The target was a DUF2461 domain-containing protein from the Bacteroidota/Chlorobiota group.

Target sequence: MFLLNYNCKLIFLLESPYFFISTKDEYKPKNGTFMIFFDKDCLLFLKELSQNNNREWFNKNKERYIKSVKEPFKIFIQHMIYKIQEDNPNLIVTPKEAIFRIYRDVRFSKDKSPYKTQLGAVIANGGRKSLNGTEVYIEISPQYVRLYSGIYQLSKENLYNLRTYIAKNLTLFNKTLNDKKFKRTFKTILGDRNKRLPKEFQSVFEKQPLIANKQFYFYKEEKAELLLSEKLTAILVKHYFTSKPMNTFLKEGIK

Starting minibinder sequence: NPEEERLAVEAAASVVRRNGGSLEMLPIALAALADGPTGDEERKNEDMDPWDKWLDEHIWAPQRR

Predicted structure:
Amino acid sequence: MFLLNYNCKLIFLLESPYFFISTKDEYKPKNGTFMIFFDKDCLLFLKELSQNNNREWFNKNKERYIKSVKEPFKIFIQHMIYKIQEDNPNLIVTPKEAIFRIYRDVRFSKDKSPYKTQLGAVIANGGRKSLNGTEVYIEISPQYVRLYSGIYQLSKENLYNLRTYIAKNLTLFNKTLNDKKFKRTFKTILGDRNKRLPKEFQSVFEKQPLIANKQFYFYKEEKAELLLSEKLTAILVKHYFTSKPMNTFLKEGIK
Amino acid sequence: NPEEERLAVEAAASVVRRNGGSLEMLPIALAALADGPTGDEERKNEDMDPWDKWLDEHIWAPQRR
Repeated sequence: MFLLNYNCKLIFLLESPYFFISTKDEYKPKNGTFMIFFDKDCLLFLKELSQNNNREWFNKNKERYIKSVKEPFKIFIQHMIYKIQEDNPNLIVTPKEAIFRIYRDVRFSKDKSPYKTQLGAVIANGGRKSLNGTEVYIEISPQYVRLYSGIYQLSKENLYNLRTYIAKNLTLFNKTLNDKKFKRTFKTILGDRNKRLPKEFQSVFEKQPLIANKQFYFYKEEKAELLLSEKLTAILVKHYFTSKPMNTFLKEGIK
Repeated sequence: NPEEERLAVEAAASVVRRNGGSLEMLPIALAALADGPTGDEERKNEDMDPWDKWLDEHIWAPQRR
């Protein structure tokens, strides 16, 4: 890796070492709470990509992709990783590990469009390769910014274990679900439901129908314009903290 | 690719300037640059991440209707 080379090039483009000397006179700002990562061309590029989803258009617009979308998103995700690491120092992930490729896998799809029209990052140990519980999944598109949490995929064994855990801890589950901050932000837990449950869960179903879920995830959607706001990080960090009690509960159920 | 590297450095500089050259933003931008490429266009034969298929089936595909 040419780490020293990037340092020199970035400092040069910021117009000299004197740029950093000049910033010594600045008042020490608060810890990056009010940063702007994106300009309007991020949202415009993604919208246009959805209307022109082909290799020719993408290649003609690749400089816009790198400058307005790819690199700003990478910097933003690095920042979110640092913010979550302040709360969870055991989180070990890089943007390269977290961020999904822009390419679609069209080998088994009728829709042969080569590119995704959203960007996503899995902030978890192992990033997008994580097999179990994430801290959050962040997704951006021309229409929204979303922060997801919870458990998206469960093996039969882990689904049974989680249902058993919910049944044994029903009071805590209901308290966590009905917390005012959680309900205001995420509303409820989402997922498909099994029509039939093992006998041991049927009485619990009468008290809490969510035990029939096959997935236990939830998300908060924000307007896409949040990407252009200095409040982006603060709002997403707030949602992360609001997600933690339920996400922690669910993760404990699959240990 | 030197041109994509140059564009990446220029993009990082733009983000730093957008924030008034914040001392906090510069280390973040440098870390992101040092991390290396994320999703090269020319790697057509790489297997998709496990989450791509799940997200497409449960999140992305339903929204396209």

All structures and outcomes described here were predicted by computation, and none was verified by measurement.

## Step 1: L26I and A29F

In simulations of the complex, the variant with L26I and A29F was predicted to bind less favorably than the starting sequence, which remained the parent. In the binder's second helix, L26 had rested against target L10 and F20, while A29 only grazed target L10 and I75. Neither new side chain held a lasting contact, and binder V9 lost target Y6, K9 and L10. The hydrophobic fit apparently suffered, though either replacement could have been responsible.

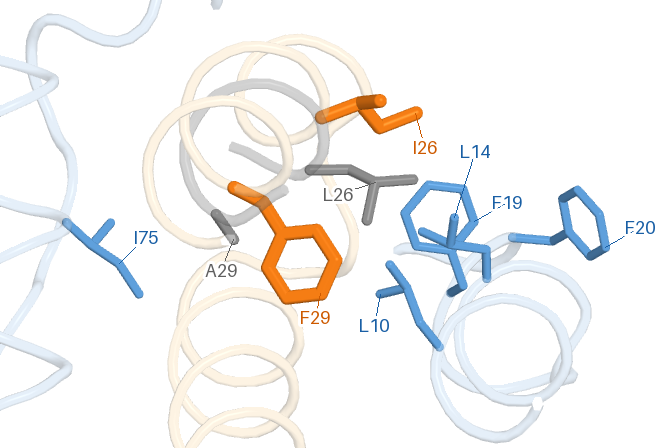
L26I and A29F near target L10, F20 and I75, with old side chains in gray, new ones in orange and target residues in blue. Each close-up shows one of several predicted models, with close polar atoms joined by dashes; a bond that most other predictions lack is treated as absent in the text.

## Step 2: D52E

For D52E, the predicted binding outlook was positive. The aspartate, in the binder's fourth helix, had touched target F100 and formed a salt bridge with target K116. Glutamate kept both interactions and also lay against K116, so its extra methylene probably improved the fit while preserving the charge pair. This variant became the parent sequence.

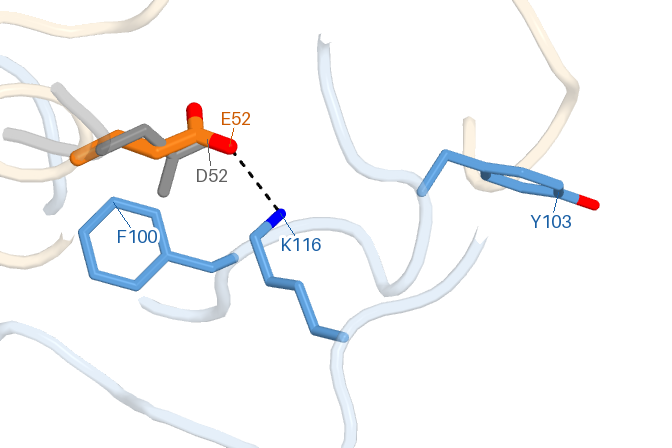
D52E beside target F100, Y103 and K116.

## Step 3: A11Y

With A11Y, modelled binding weakened sharply. The alanine in the binder's first helix had sat against target K67 and E71. Tyrosine reached target E71, P72 and I75 and hydrogen-bonded to the F37 backbone, but binder V15 lost its hold on that same P72 and I75, and binder R18 lost its salt bridge to target D39. The ring seemed to find room at its neighbors' expense, and alanine was retained.

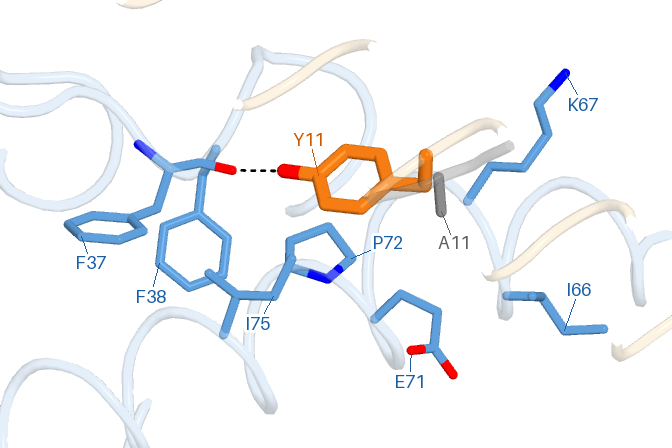
A11Y among target F37, K67, E71, P72 and I75.

## Step 4: P27R

Binding under P27R was predicted to improve. The proline in the binder's second helix had no persistent partner, whereas arginine leaned on target Y82. Arginine's long, flat-ended side chain suits an aromatic ring, and removing a proline may also have steadied the helix. The replacement joined D52E in the parent sequence.

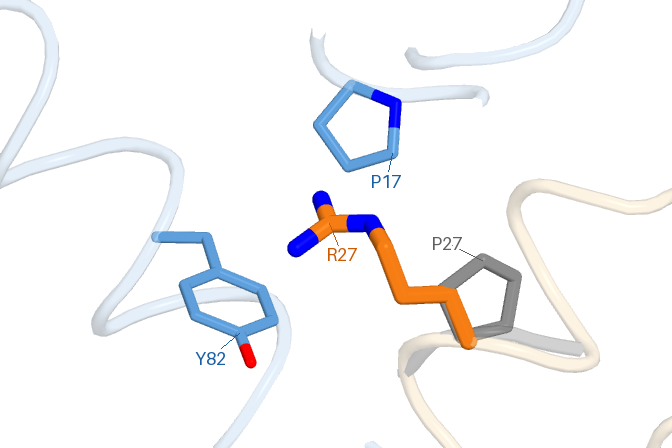
P27R with target P17 and Y82.

## Step 5: D47P and W51I

The variant carrying D47P and W51I was predicted to bind more favorably than the parent sequence. In the binder's fourth helix, isoleucine kept tryptophan's contacts with target F100, V122 and Y152, while giving up T134 and a hydrogen bond to the S130 backbone. In the preceding binder loop, D47 had made no stable contact, and proline only brushed target R101 and R107.

A compact hydrophobic residue may have fitted this patch more easily, or proline may have stiffened the loop. The two effects could not be separated, and both replacements were carried forward.

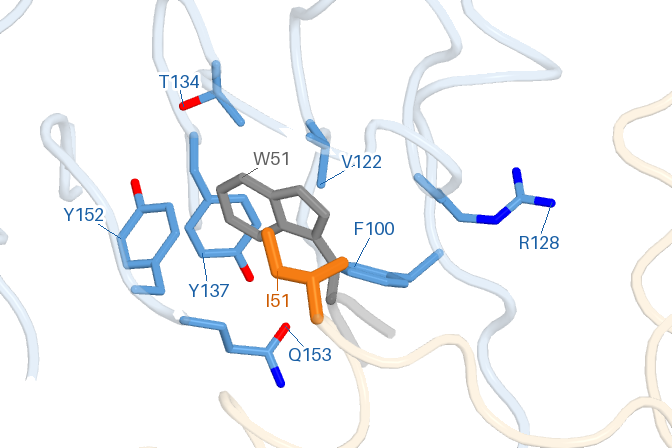
W51I among target F100, V122, T134 and Y152.

## Step 6: E5I and L23F

The computed binding outlook for E5I with L23F was neutral. Position 5, in the binder's first helix, touched target Y6 as either glutamate or isoleucine, and position 23, in the second, had no steady partner as either leucine or phenylalanine. The new hydrophobic side chains apparently found nothing more to cover, and the parent sequence was unchanged.

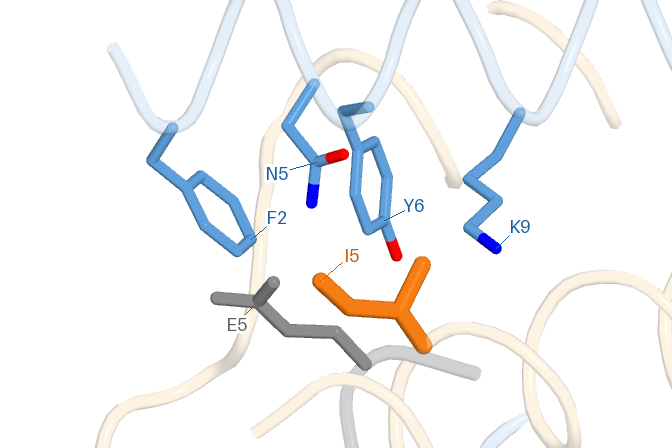
E5I near target F2, N5, Y6 and K9.

## Step 7: L33F and E41Q

With L33F and E41Q, predicted binding weakened. L33, in the binder's second helix, had nestled against target Y6 and L10, but phenylalanine left both and merely skimmed target K74. E41, in the third helix, had formed a salt bridge with target K62 and both touched and hydrogen-bonded to target Y103; glutamine kept none of this. Either loss could have explained the result, and neither replacement was kept.

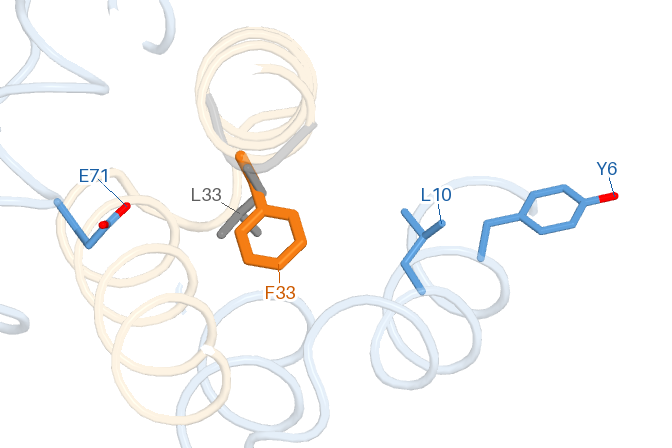
L33F with target Y6, L10 and E71.

## Step 8: E3M

Modelled binding was preserved under E3M. The glutamate in the binder's first helix had lain near the like charge of target E63. Methionine removed that pairing but made little contact itself, and binder R27 and D35 lost, respectively, a contact with target Y82 and a salt bridge to target K74. Any relief from repulsion seemed small or offset, and the parent sequence kept E3.

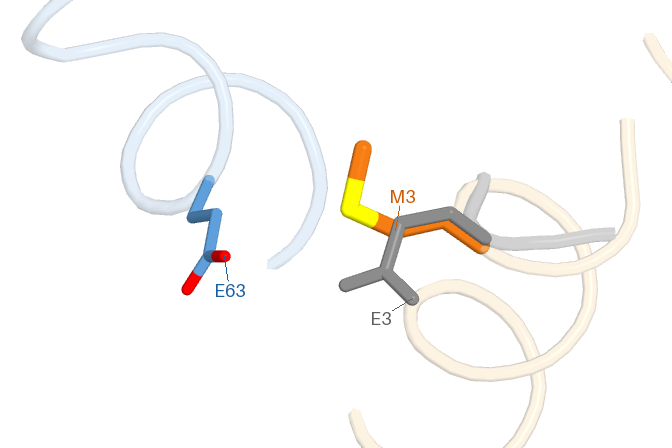
E3M beside target E63.

## Step 9: K44E

In simulations, the K44E variant was predicted to bind about as favorably as the parent sequence. Reversing this charge in the binder's third helix turned a like-charge approach to target R55 into a salt bridge, with the target Y103 contact intact. However, binder E41 lost its salt bridge to target K62 and its hydrogen bond to Y103. One set of polar interactions may simply have been traded for another, and K44 stayed.

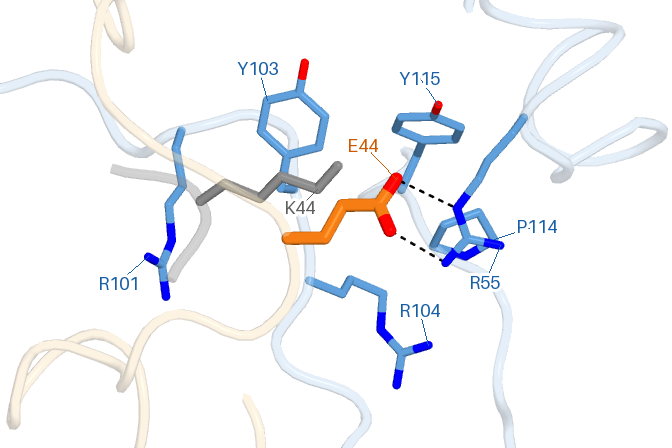
K44E near target R55, R101, Y103 and R104.

## Step 10: V9I

The expected effect of V9I on binding was neutral. Valine, in the binder's first helix, had met target Y6, K9 and L10, whereas the larger isoleucine held only L10. The contacts did not explain why that loss cost so little. The replacement was not adopted.

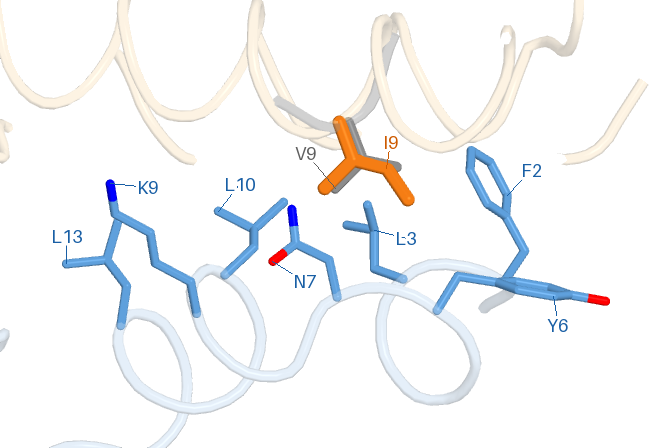
V9I among target Y6, K9, L10 and L13.

## Step 11: A11R

With A11R, computed binding fell far below that of the parent sequence. Arginine kept alanine's contacts with target K67 and E71, adding P72 and a hydrogen bond to the K67 backbone. Earlier in the same binder helix, though, E4 traded its salt bridge with target K62 for one with K70, and binder E5 and V9 both lost target Y6. As with tyrosine, a large side chain probably disturbed the seating of the first helix, so A11 remained.

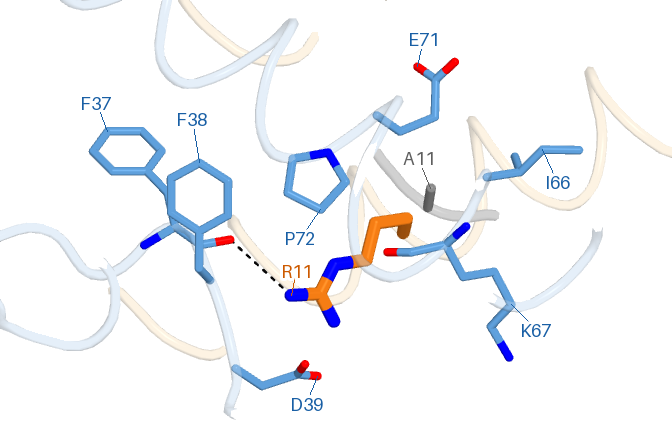
A11R among target F37, K67, E71 and P72.

## Step 12: E52D

Predicted binding was impaired under E52D. In the parent sequence, binder E52 now formed salt bridges with both target R101 and K116. The shorter aspartate kept target F100 and the K116 bridge, but lost the R101 bridge and the close packing against K116. This agreed with step 2 in suggesting that reach mattered at equal charge, and glutamate was retained.

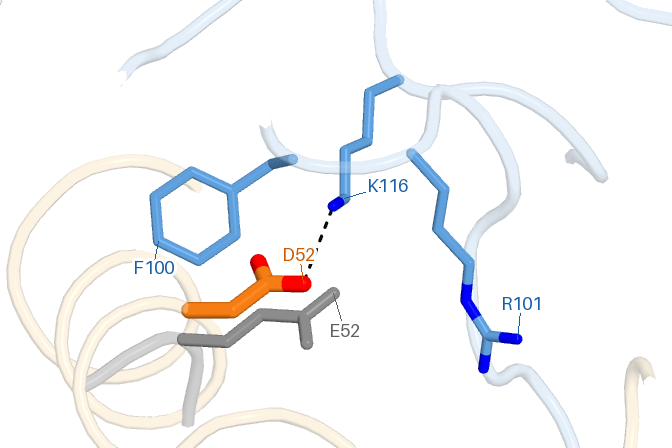
E52D beside target F100, R101 and K116.

## Step 13: E52W

In the simulated complex, the E52W variant was predicted to bind far less favorably than the parent sequence. Tryptophan lay against target F100, K116 and Q118 but could form neither of glutamate's salt bridges, and binder E41 lost target K62 and Y103. Aromatic bulk appeared a poor substitute for an acid beside these basic residues, and the variant was set aside.

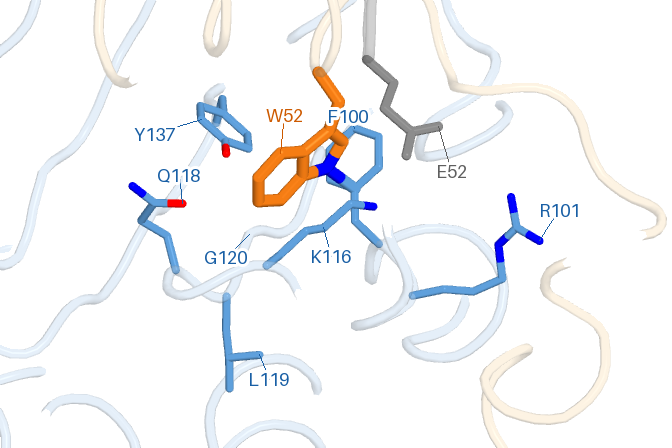
E52W among target F100, R101, K116 and Q118.

## Step 14: P50H and W60R

For P50H with W60R, both in the binder's fourth helix, the predicted outlook was strongly negative. P50 had offered only a backbone hydrogen bond to target Q153; histidine touched target L131 and Y152 and hydrogen-bonded to Y152, Q153 and the S130 backbone. Binder W60 had spread across target F100, K116, Q118 and E139, with a hydrogen bond to E139. Arginine kept Q118, paired with the charge of E139 and hydrogen-bonded to target Y137, but lost F100 and K116.

Losing the broad indole surface was a plausible cause, although removing the proline could also have hurt. Neither replacement was kept.

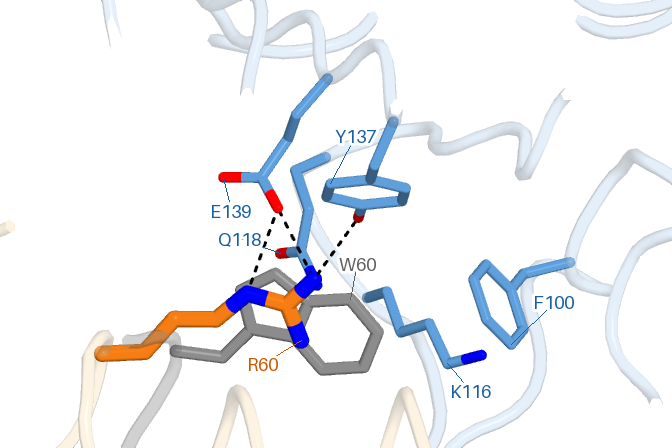
W60R with target F100, K116, Q118, Y137 and E139.

## Step 15: A32W and E41I

With A32W and E41I, modelled binding weakened. In the binder's second helix, tryptophan kept alanine's contacts with target K74 and I75 and gained a hydrogen bond to E71, but the binder backbone's bond to K74 disappeared. Isoleucine at binder position 41 lost target K62 and Y103, as glutamine had. Crowding at 32, loss of the acid at 41 or both could have been responsible, and the parent sequence stood.

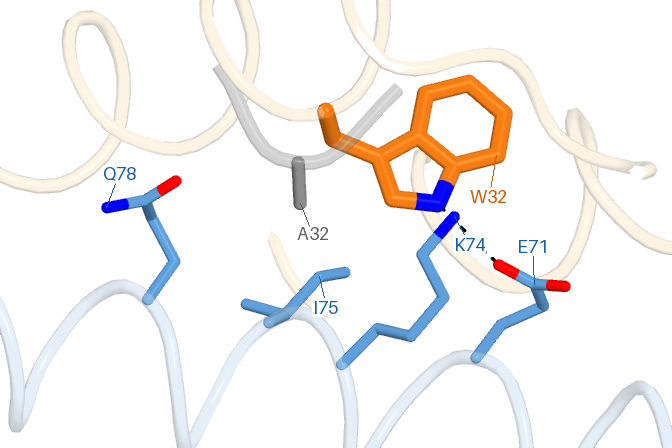
A32W among target E71, K74, I75 and Q78.

## The best sequence

The best design carried P27R, D47P, W51I and D52E, and was predicted to bind far better than the start, with a confidently modelled interface.

Final sequence: NPEEERLAVEAAASVVRRNGGSLEMLRIALAALADGPTGDEERKNEPMDPIEKWLDEHIWAPQRR

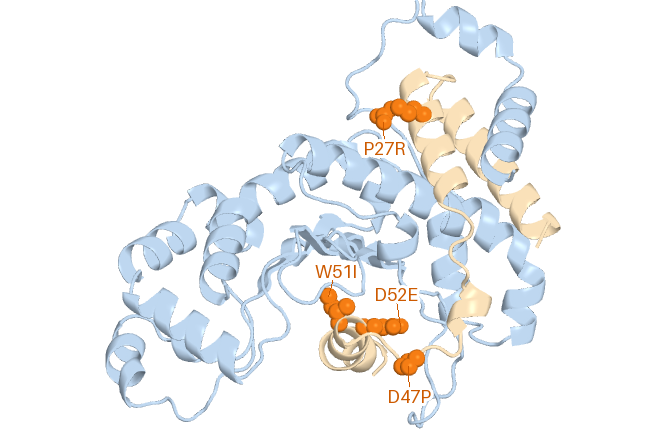
The whole final complex, with the target in pale blue, the binder in pale orange and the side chains that differ from the start as orange spheres.

## What this target wants from a binder

The predictions favored a close hydrophobic fit along the binder's first two helices. Binder A11 did best small, V15 and I28 covered the patch around target I75, and L26 and L33 met target L10. Arginine was preferred to proline at binder position 27, beside target Y82.

In the fourth helix, the predictions favored glutamate at 52, long enough to reach target R101 and K116, with hydrophobic binder I51, L55 and W60 gathered around target F100. Support for binder P47, I51, W60, L26, L33 and an acidic E41 facing target K62 came only from paired replacements, while binder V15, I28 and L55 were never varied.

The clearest things to avoid were bulk at binder position 11 and a shorter acid or a large aromatic at 52. New local contacts did not by themselves improve predicted binding, and they often came with the loss of established ones elsewhere.